# Mutating an antibody Fv against a LAMTOR5 homolog

The surface this antibody covered on its target, a ragulator complex protein LAMTOR5 homolog from Homosclerophorida, was mostly β-strand. It also took in the adjoining loops, the edge of a helix and the C-terminal tail, mixing hydrophobic side chains with lysines and exposed backbone. Every structure and binding change below was predicted by computer, and nothing was measured at the bench.

Target sequence: MEKELERQLDETMSQSGVVGLVCADSKGLCLGARGNGTAYAAAHITTLANKGRELAPYGSDPVIILESPGCNVLIKQQGGITLAVNKIP

Starting Fv: VH: QVQLLQSGAELVRPGASVTLSCKASGYTFTDYVIHWVKQTPVRGLDWIGAFSAAYGLPASNQKVKGRAILTADKSSSTAYMELRSLTSEDSAVYYCTRFDGRYGFDVWGTGTTVTVSS VL: DVLMTQTPLSLPVSLGGQASISCRSSQSPDIFEDYDTLEWYLQKPGQSPKLLIYKVSNRFSGVPDRFSGSGSGTDFTLKISRVETEDLGVYYCFQDSFSSYTFGGGTKLEIK

The two are predicted to dock like this:
Amino acid sequence: MEKELERQLDETMSQSGVVGLVCADSKGLCLGARGNGTAYAAAHITTLANKGRELAPYGSDPVIILESPGCNVLIKQQGGITLAVNKIP
Amino acid sequence: QVQLLQSGAELVRPGASVTLSCKASGYTFTDYVIHWVKQTPVRGLDWIGAFSAAYGLPASNQKVKGRAILTADKSSSTAYMELRSLTSEDSAVYYCTRFDGRYGFDVWGTGTTVTVSS
Amino acid sequence: DVLMTQTPLSLPVSLGGQASISCRSSQSPDIFEDYDTLEWYLQKPGQSPKLLIYKVSNRFSGVPDRFSGSGSGTDFTLKISRVETEDLGVYYCFQDSFSSYTFGGGTKLEIK
């Protein structure tokens, strides 16, 4: 299971324009980080995703996109796992 | 009037390096990421890579990873792409273009022809 | 690896006729599918590419309303009604997605 996660994180990093990622469990503990993603962001992305779900329509898991001119952060939570991906737009 | 002006044509030998420039004017340089696109008659347009001057972050196509060095100079509003270890497969027209998050590649450079010949 | 398959490769058309260009992505929907988008570009002979359509179906500024984009998922279409001589050139789709920055192979629009 941990080996499959690590392989999926590495595959994500190979996507064009991806420069970093952070993956966290339901408690905000870092499951992995790559590139310019940092482990200490794991709790922050989890908090953002949890609050985003509180704002979303009933029964949906929203995607959070933090847009800036030079880098976007894409955040999604599924099954208690939160993934944030840093991508050059 | 927003413009991207590219450097002139390059004739180079196999194994050499070339540096292409793309000077931006008419907008705030760090508000947009500069992308590089290769064009050949056979393959058409191919995305090469991008450089975020705002954050100093490069990204590139896996096919050119390690050979393409993407940088920028904020003070001159100029983006650069260095291609190393050139082969005949690198003979192409190279465009710079800016990415606008609302639209996509809304402004394109004039193109620079690179010819690699022995 | 994501491939954008663009058909046809060459599209001869009569002036005033209609053209339809297809673009298909080999990518399955990804976890950031709402981020994914598709654009269309036209490169006229001797010119740099120009943006025509963004976010699948929106015309960029100055693009005539005889250009229309549609599609979803992996299948996208550009239609040109009442083709004019200034429409001639090579059309490219471009997928801007979480997983790819990929141009289609191009479609040359030309007069019969």

Numbering runs sequentially along each chain, not by an antibody scheme. Each design was built on the baseline, meaning the best design up to that point.

## Light-chain Phe32→Met

Against the target, the Phe32→Met form was predicted to perform worse than the baseline. The CDR-L1 phenylalanine had lain across target Val63, Leu74, Ile75, Lys76 and Val85. A flexible methionine may cover that largely hydrophobic patch less well, but it could not be placed reliably, so its contacts were unknown.

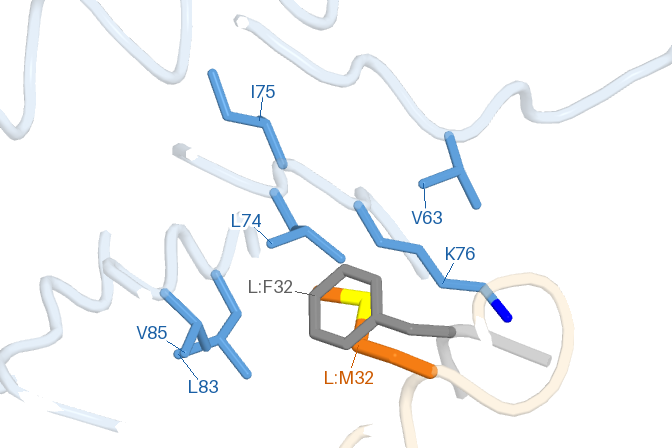
Light-chain Phe32→Met beside target Val63, Leu74, Lys76 and Val85, with the old side chain gray, the new one orange and target residues blue. Each close-up shows one of several predicted models, with close polar atoms joined by dashes; the discussion ignores those that don't recur across predictions.

## Heavy-chain Phe99→His / light-chain Phe98→Ile

This variant's predicted binding was judged better, and it became the baseline. In CDR-H3, histidine kept phenylalanine's contact with target Pro89. In CDR-L3, isoleucine gave up target Thr12, Gln15 and a backbone hydrogen bond to Lys87, keeping Val85 and reaching Leu74.

Light-chain Ile31 and Phe32 gained packing with target Lys76 and Leu83 respectively, and light-chain Asp96 formed a salt bridge to target Lys87. The smaller, branched residue may have let the light chain settle against the strands, though neither mutation could be credited alone.

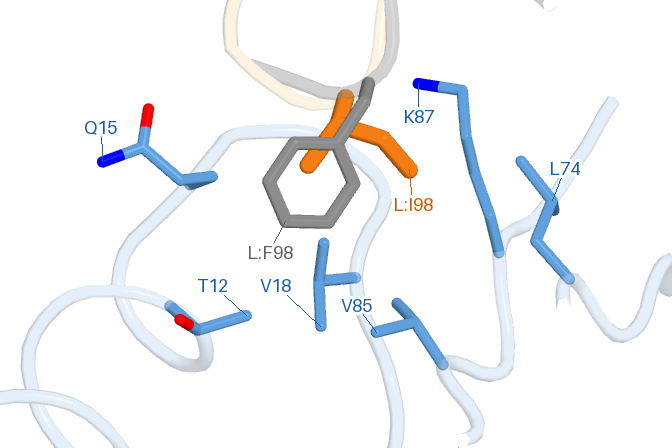
Light-chain Phe98→Ile with target Thr12, Gln15, Leu74, Val85 and Lys87.

## Heavy-chain Asp31→Asn

For Asp31→Asn, expected binding was on par with the baseline, which stayed unchanged. Both side chains only grazed target Pro69 from CDR-H1, so the charge probably mattered little there.

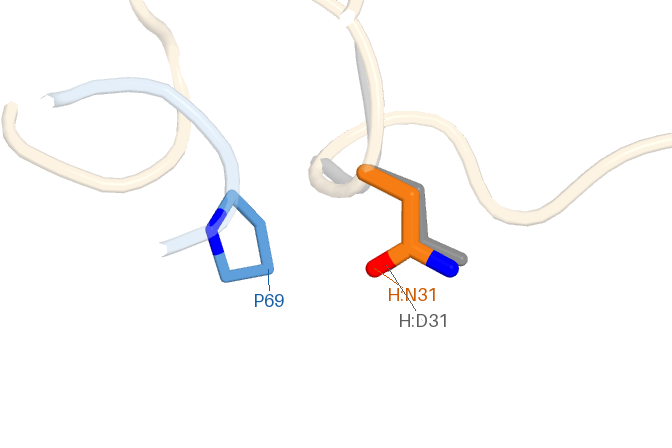
Heavy-chain Asp31→Asn near target Pro69.

## Light-chain Asp96→Leu

Asp96→Leu improved predicted affinity and was carried forward. It traded the CDR-L3 salt bridge to target Lys87 for packing against target Pro89. Backbone hydrogen bonds appeared from light-chain Ile98 to target Lys87 and from heavy-chain Ser60 to target Ser16, while one from light-chain Ile31 to target Lys76 disappeared.

Burying a carboxylate means stripping away its water, a cost that a salt bridge does not always repay. Nonpolar contact with the proline ring may have been the better bargain.

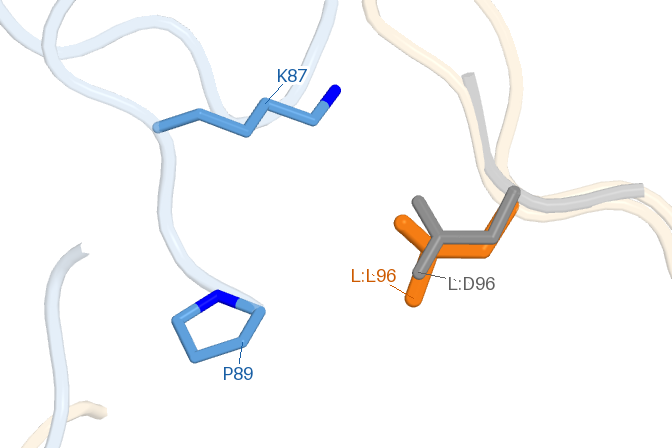
Light-chain Asp96→Leu with target Lys87 and Pro89.

## Heavy-chain Leu57→Gln

Next to the baseline, Leu57→Gln was modelled as the weaker binder and was dropped. This CDR-H2 leucine, initially against target Ile88, by now rested on Val19. Glutamine touched the same valine, but its polar amide was presumably a poorer partner. Elsewhere, light-chain Tyr35 gained contact with target Asn72, and light-chain Ile98 lost target Leu74.

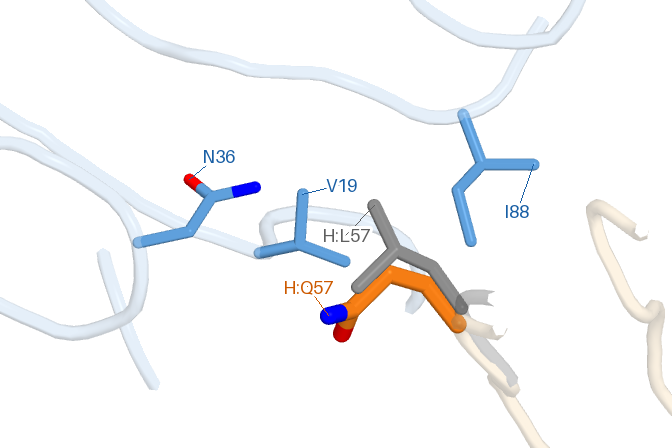
Heavy-chain Leu57→Gln with target Val19, Asn36 and Ile88.

## Heavy-chain His35→Tyr / light-chain Phe32→Trp

This form was predicted to perform far worse than the baseline. Tyrosine kept the CDR-H1 hydrogen bond to the target Pro89 backbone, and tryptophan touched the same patch as phenylalanine. However, light-chain Leu96 and Ile98 lost target Pro89 and Leu74 respectively, and heavy-chain Ser60 lost its bond to target Ser16. Either larger ring could have nudged the interface out of position.

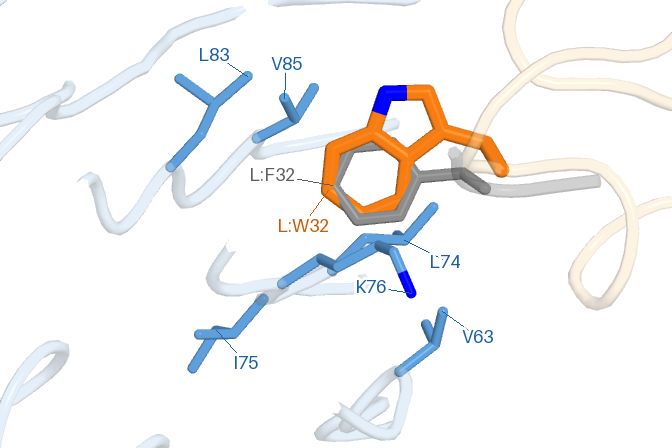
Light-chain Phe32→Trp with target Val63, Leu74, Lys76, Leu83 and Val85.

## Light-chain Tyr101→Arg

Predicted binding for Tyr101→Arg was judged far worse than the baseline's. The CDR-L3 tyrosine had nestled against target Ser16, Gly17 and Lys87 while hydrogen-bonding to the Ile88 backbone. Arginine bonded to the backbones of both Ser16 and Ile88, but brought a positive charge close to Lys87.

Repulsion plausibly outweighed the extra bonding. Light-chain Ser97 and Ile98 both lost their backbone bonds to that lysine, and light-chain Leu96 left target Pro89.

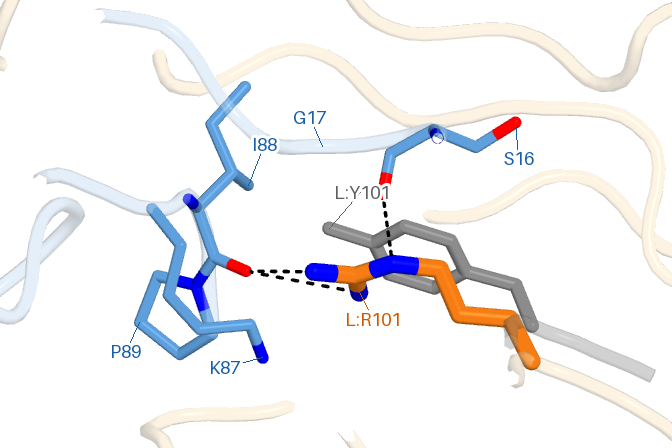
Light-chain Tyr101→Arg with target Ser16, Gly17, Lys87 and Ile88.

## Heavy-chain Asp31→Arg / light-chain Tyr101→Ser

Here, binding was expected to be weaker than the baseline's. The heavy-chain arginine remained at the fringe near target Pro69. The light-chain serine scarcely reached target Ser16 and Lys87, and the bond to Ile88 vanished, as did the contacts gained with light-chain Leu96. Losing the tyrosine ring was the likelier cause, though this pair could not isolate it.

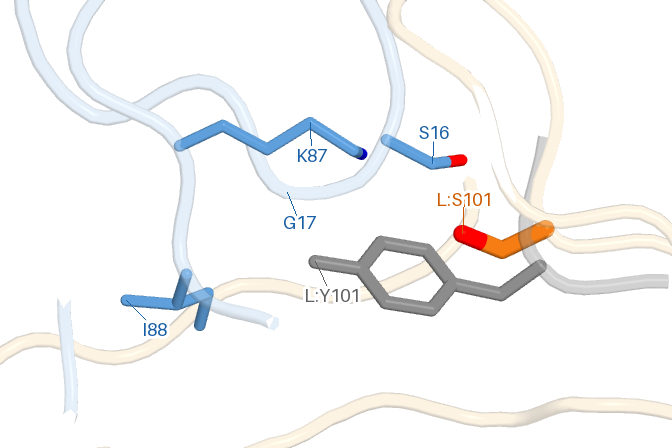
Light-chain Tyr101→Ser with target Ser16, Gly17, Lys87 and Ile88.

## Heavy-chain Ser52→Gln

Ser52→Gln sharply weakened predicted affinity. Glutamine preserved serine's packing and hydrogen bond at target Gly70 and also reached Ile88. But its CDR-H2 neighbor, heavy-chain Tyr55, lost both its bond to target Ser68 and its packing against Gly70 and Cys71. The longer side chain seemed to crowd the tyrosine off that loop.

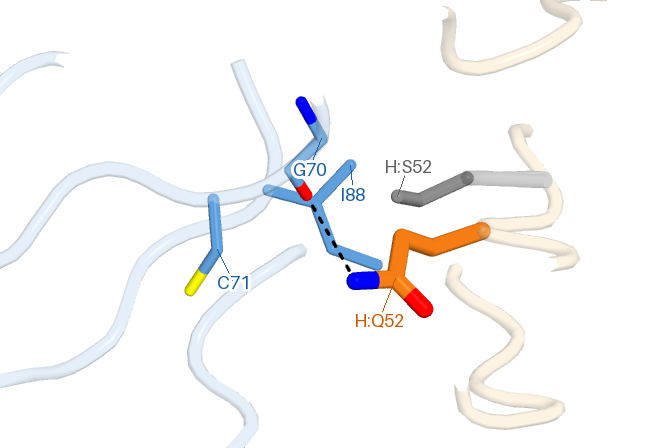
Heavy-chain Ser52→Gln with target Gly70, Cys71 and Ile88.

## Light-chain Ser97→Gln

Compared with the baseline, Ser97→Gln was computed to bind more weakly. Both residues bonded to target Lys87 through the backbone, and light-chain Ile31 even regained its bond to target Lys76. The contacts did not explain the decline.

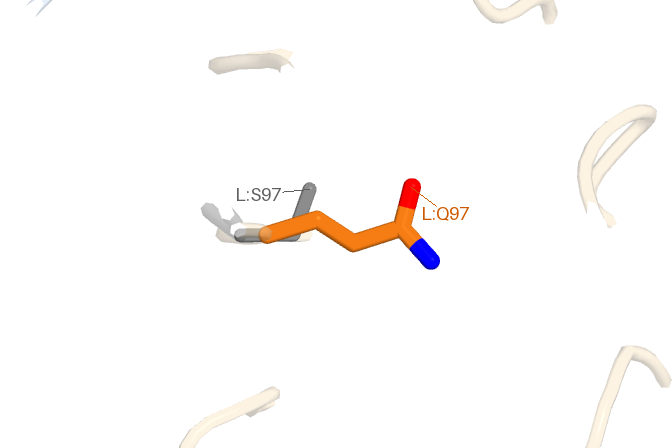
Light-chain Ser97→Gln, with no target residue near enough to be drawn.

## Heavy-chain Gly101→Asn

The Gly101→Asn form was predicted to outperform the baseline and replaced it. Glycine had only brushed target Pro89 from CDR-H3. Asparagine pressed against target Glu67 and Pro89 and hydrogen-bonded to Asn72. A short amide apparently suited this partly polar gap, enough to outweigh light-chain Ile98 losing contact with target Leu74.

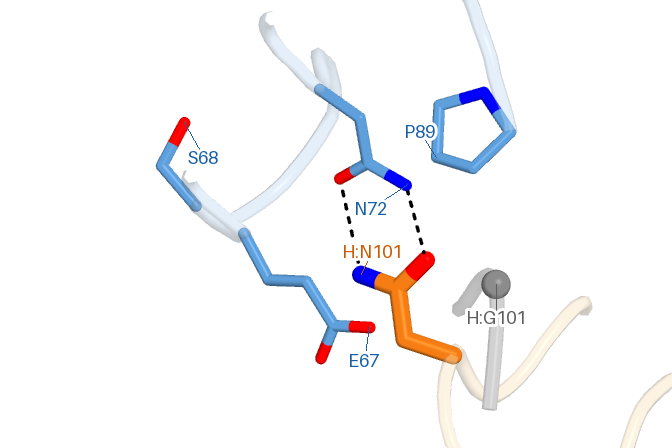
Heavy-chain Gly101→Asn with target Glu67, Ser68, Asn72 and Pro89.

## Heavy-chain Leu57→Phe / light-chain Phe32→Thr

This pair's predicted binding was judged far worse than the new baseline's. The heavy-chain phenylalanine kept target Val19 and added Asn36. The light-chain threonine held only target Leu74, abandoning Ile75, Lys76, Leu83 and Val85. Heavy-chain Tyr55 and Ser60 also lost their hydrogen bonds to the target. Uncovering the hydrophobic patch probably hurt, but the heavy-chain mutation may have contributed.

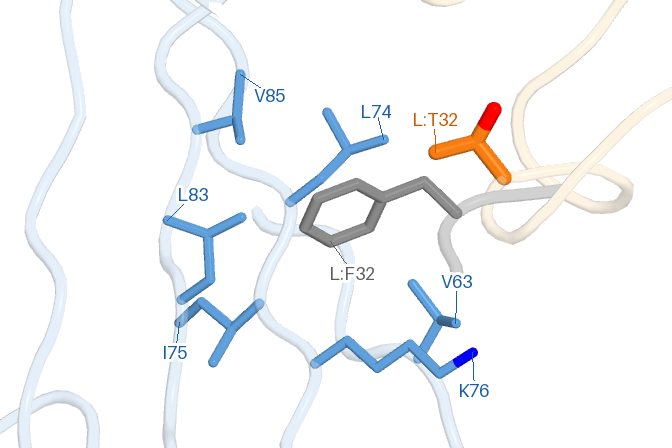
Light-chain Phe32→Thr with target Leu74, Ile75, Lys76, Leu83 and Val85.

## Light-chain Tyr35→Asp / Ser99→His

For this variant, expected binding was far weaker than the baseline's. The CDR-L1 tyrosine had spanned target Ile65, Leu74 and Lys87 and hydrogen-bonded to Asn72. Aspartate kept only Ile65 and Leu74, nonpolar neighbors ill suited to a charge. In CDR-L3, serine had rested against target Gln15, whereas histidine merely skimmed Gln15 and Lys87. Both mutations gave up contact, so either could have been costly.

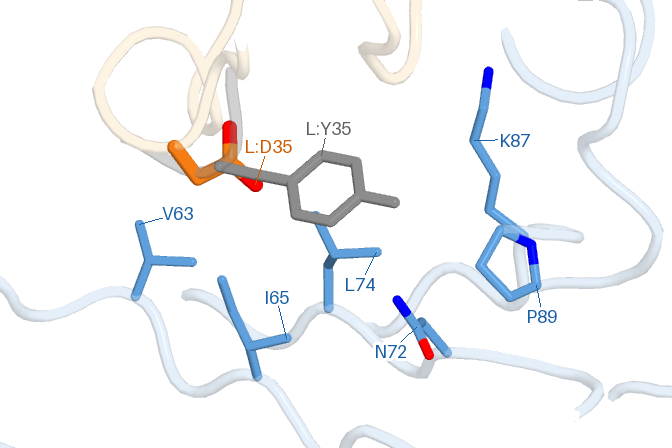
Light-chain Tyr35→Asp with target Ile65, Asn72, Leu74 and Lys87.

## Heavy-chain His99→Met / light-chain Ser97→Trp

Together, these mutations greatly weakened predicted affinity. Methionine still touched target Pro89, and tryptophan kept the backbone bond to target Lys87. The surrounding contacts shuffled, with light-chain Ile31, Asp34 and Tyr35 losing packing against target Lys76, Val63 and Lys87 respectively, while others formed. Given the earlier glutamine result, light-chain position 97 may tolerate bulk poorly, but methionine's share remained unknown.

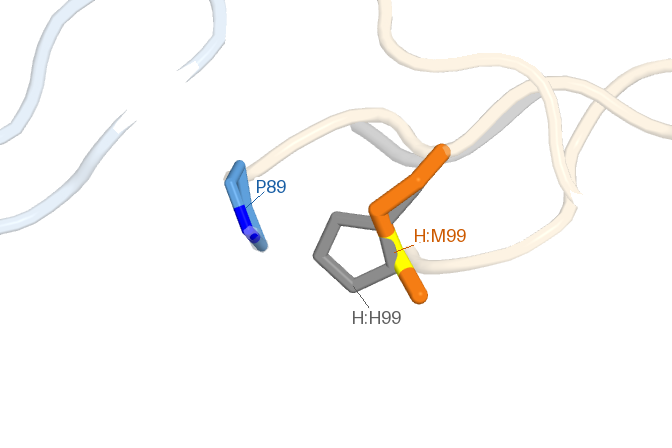
Heavy-chain His99→Met beside target Pro89.

## Light-chain Phe32→His

Phe32→His was modelled as a weaker binder than the baseline. Like threonine, histidine retained only target Leu74 from the patch, and heavy-chain Tyr55 again lost its bond to target Ser68. As a single mutation, it suggested that a smaller, more polar ring could not stand in for phenylalanine.

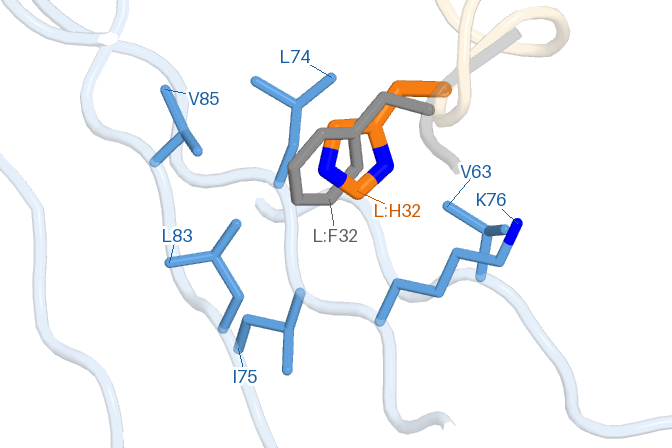
Light-chain Phe32→His with target Leu74, Ile75, Lys76, Leu83 and Val85.

## Heavy-chain Asp31→Asn / light-chain Ile98→Val

This form was predicted to perform on a par with the baseline and was not adopted. The heavy-chain asparagine again only grazed target Pro69. The light-chain valine kept the backbone bond to target Lys87 but no longer reached Val85, suggesting that this side-chain contact was dispensable.

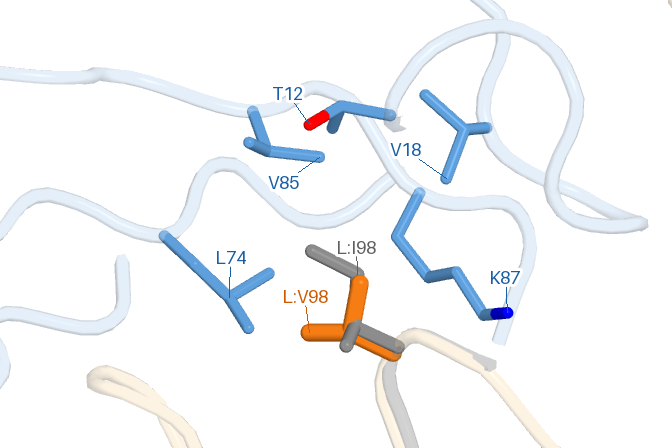
Light-chain Ile98→Val with target Val85 and Lys87.

## The best design and what this target wants

The best design combined heavy-chain Phe99→His / Gly101→Asn with light-chain Asp96→Leu / Phe98→Ile. It was predicted to bind far better than the starting Fv, with a confidently modelled interface.

Final Fv: VH: QVQLLQSGAELVRPGASVTLSCKASGYTFTDYVIHWVKQTPVRGLDWIGAFSAAYGLPASNQKVKGRAILTADKSSSTAYMELRSLTSEDSAVYYCTRHDNRYGFDVWGTGTTVTVSS VL: DVLMTQTPLSLPVSLGGQASISCRSSQSPDIFEDYDTLEWYLQKPGQSPKLLIYKVSNRFSGVPDRFSGSGSGTDFTLKISRVETEDLGVYYCFQLSISSYTFGGGTKLEIK

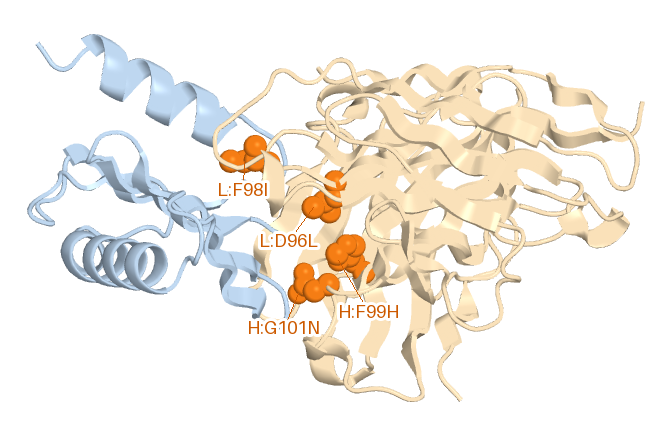
The whole final complex, with the target pale blue, the binder pale orange and side chains that differ from the start as orange spheres.

On the target's strands, the predictions favored light-chain Phe32 over the patch around Leu74 and Val85, with light-chain Tyr35 spanning Ile65, Asn72 and Lys87. No replacement tried for either held up, although several came with a second mutation.

Around the target's tail, they favored light-chain Leu96 against Pro89, light-chain Tyr101 bonding to the Ile88 backbone, and heavy-chain Asn101 reaching Asn72. Heavy-chain His35 and His99 also met the proline, while a small light-chain Ser97 and a branched Ile98 or Val98 bonded to Lys87 through their backbones. In CDR-H2, they favored a small heavy-chain Ser52, leaving room for Tyr55 at the target's Gly70 loop, and a nonpolar Leu57 against target Val19.

The predictions argued against positive charge beside target Lys87, polar side chains on hydrophobic patches, and extra bulk at heavy-chain 52 or light-chain 97, even when the mutated residue kept its own hydrogen bond.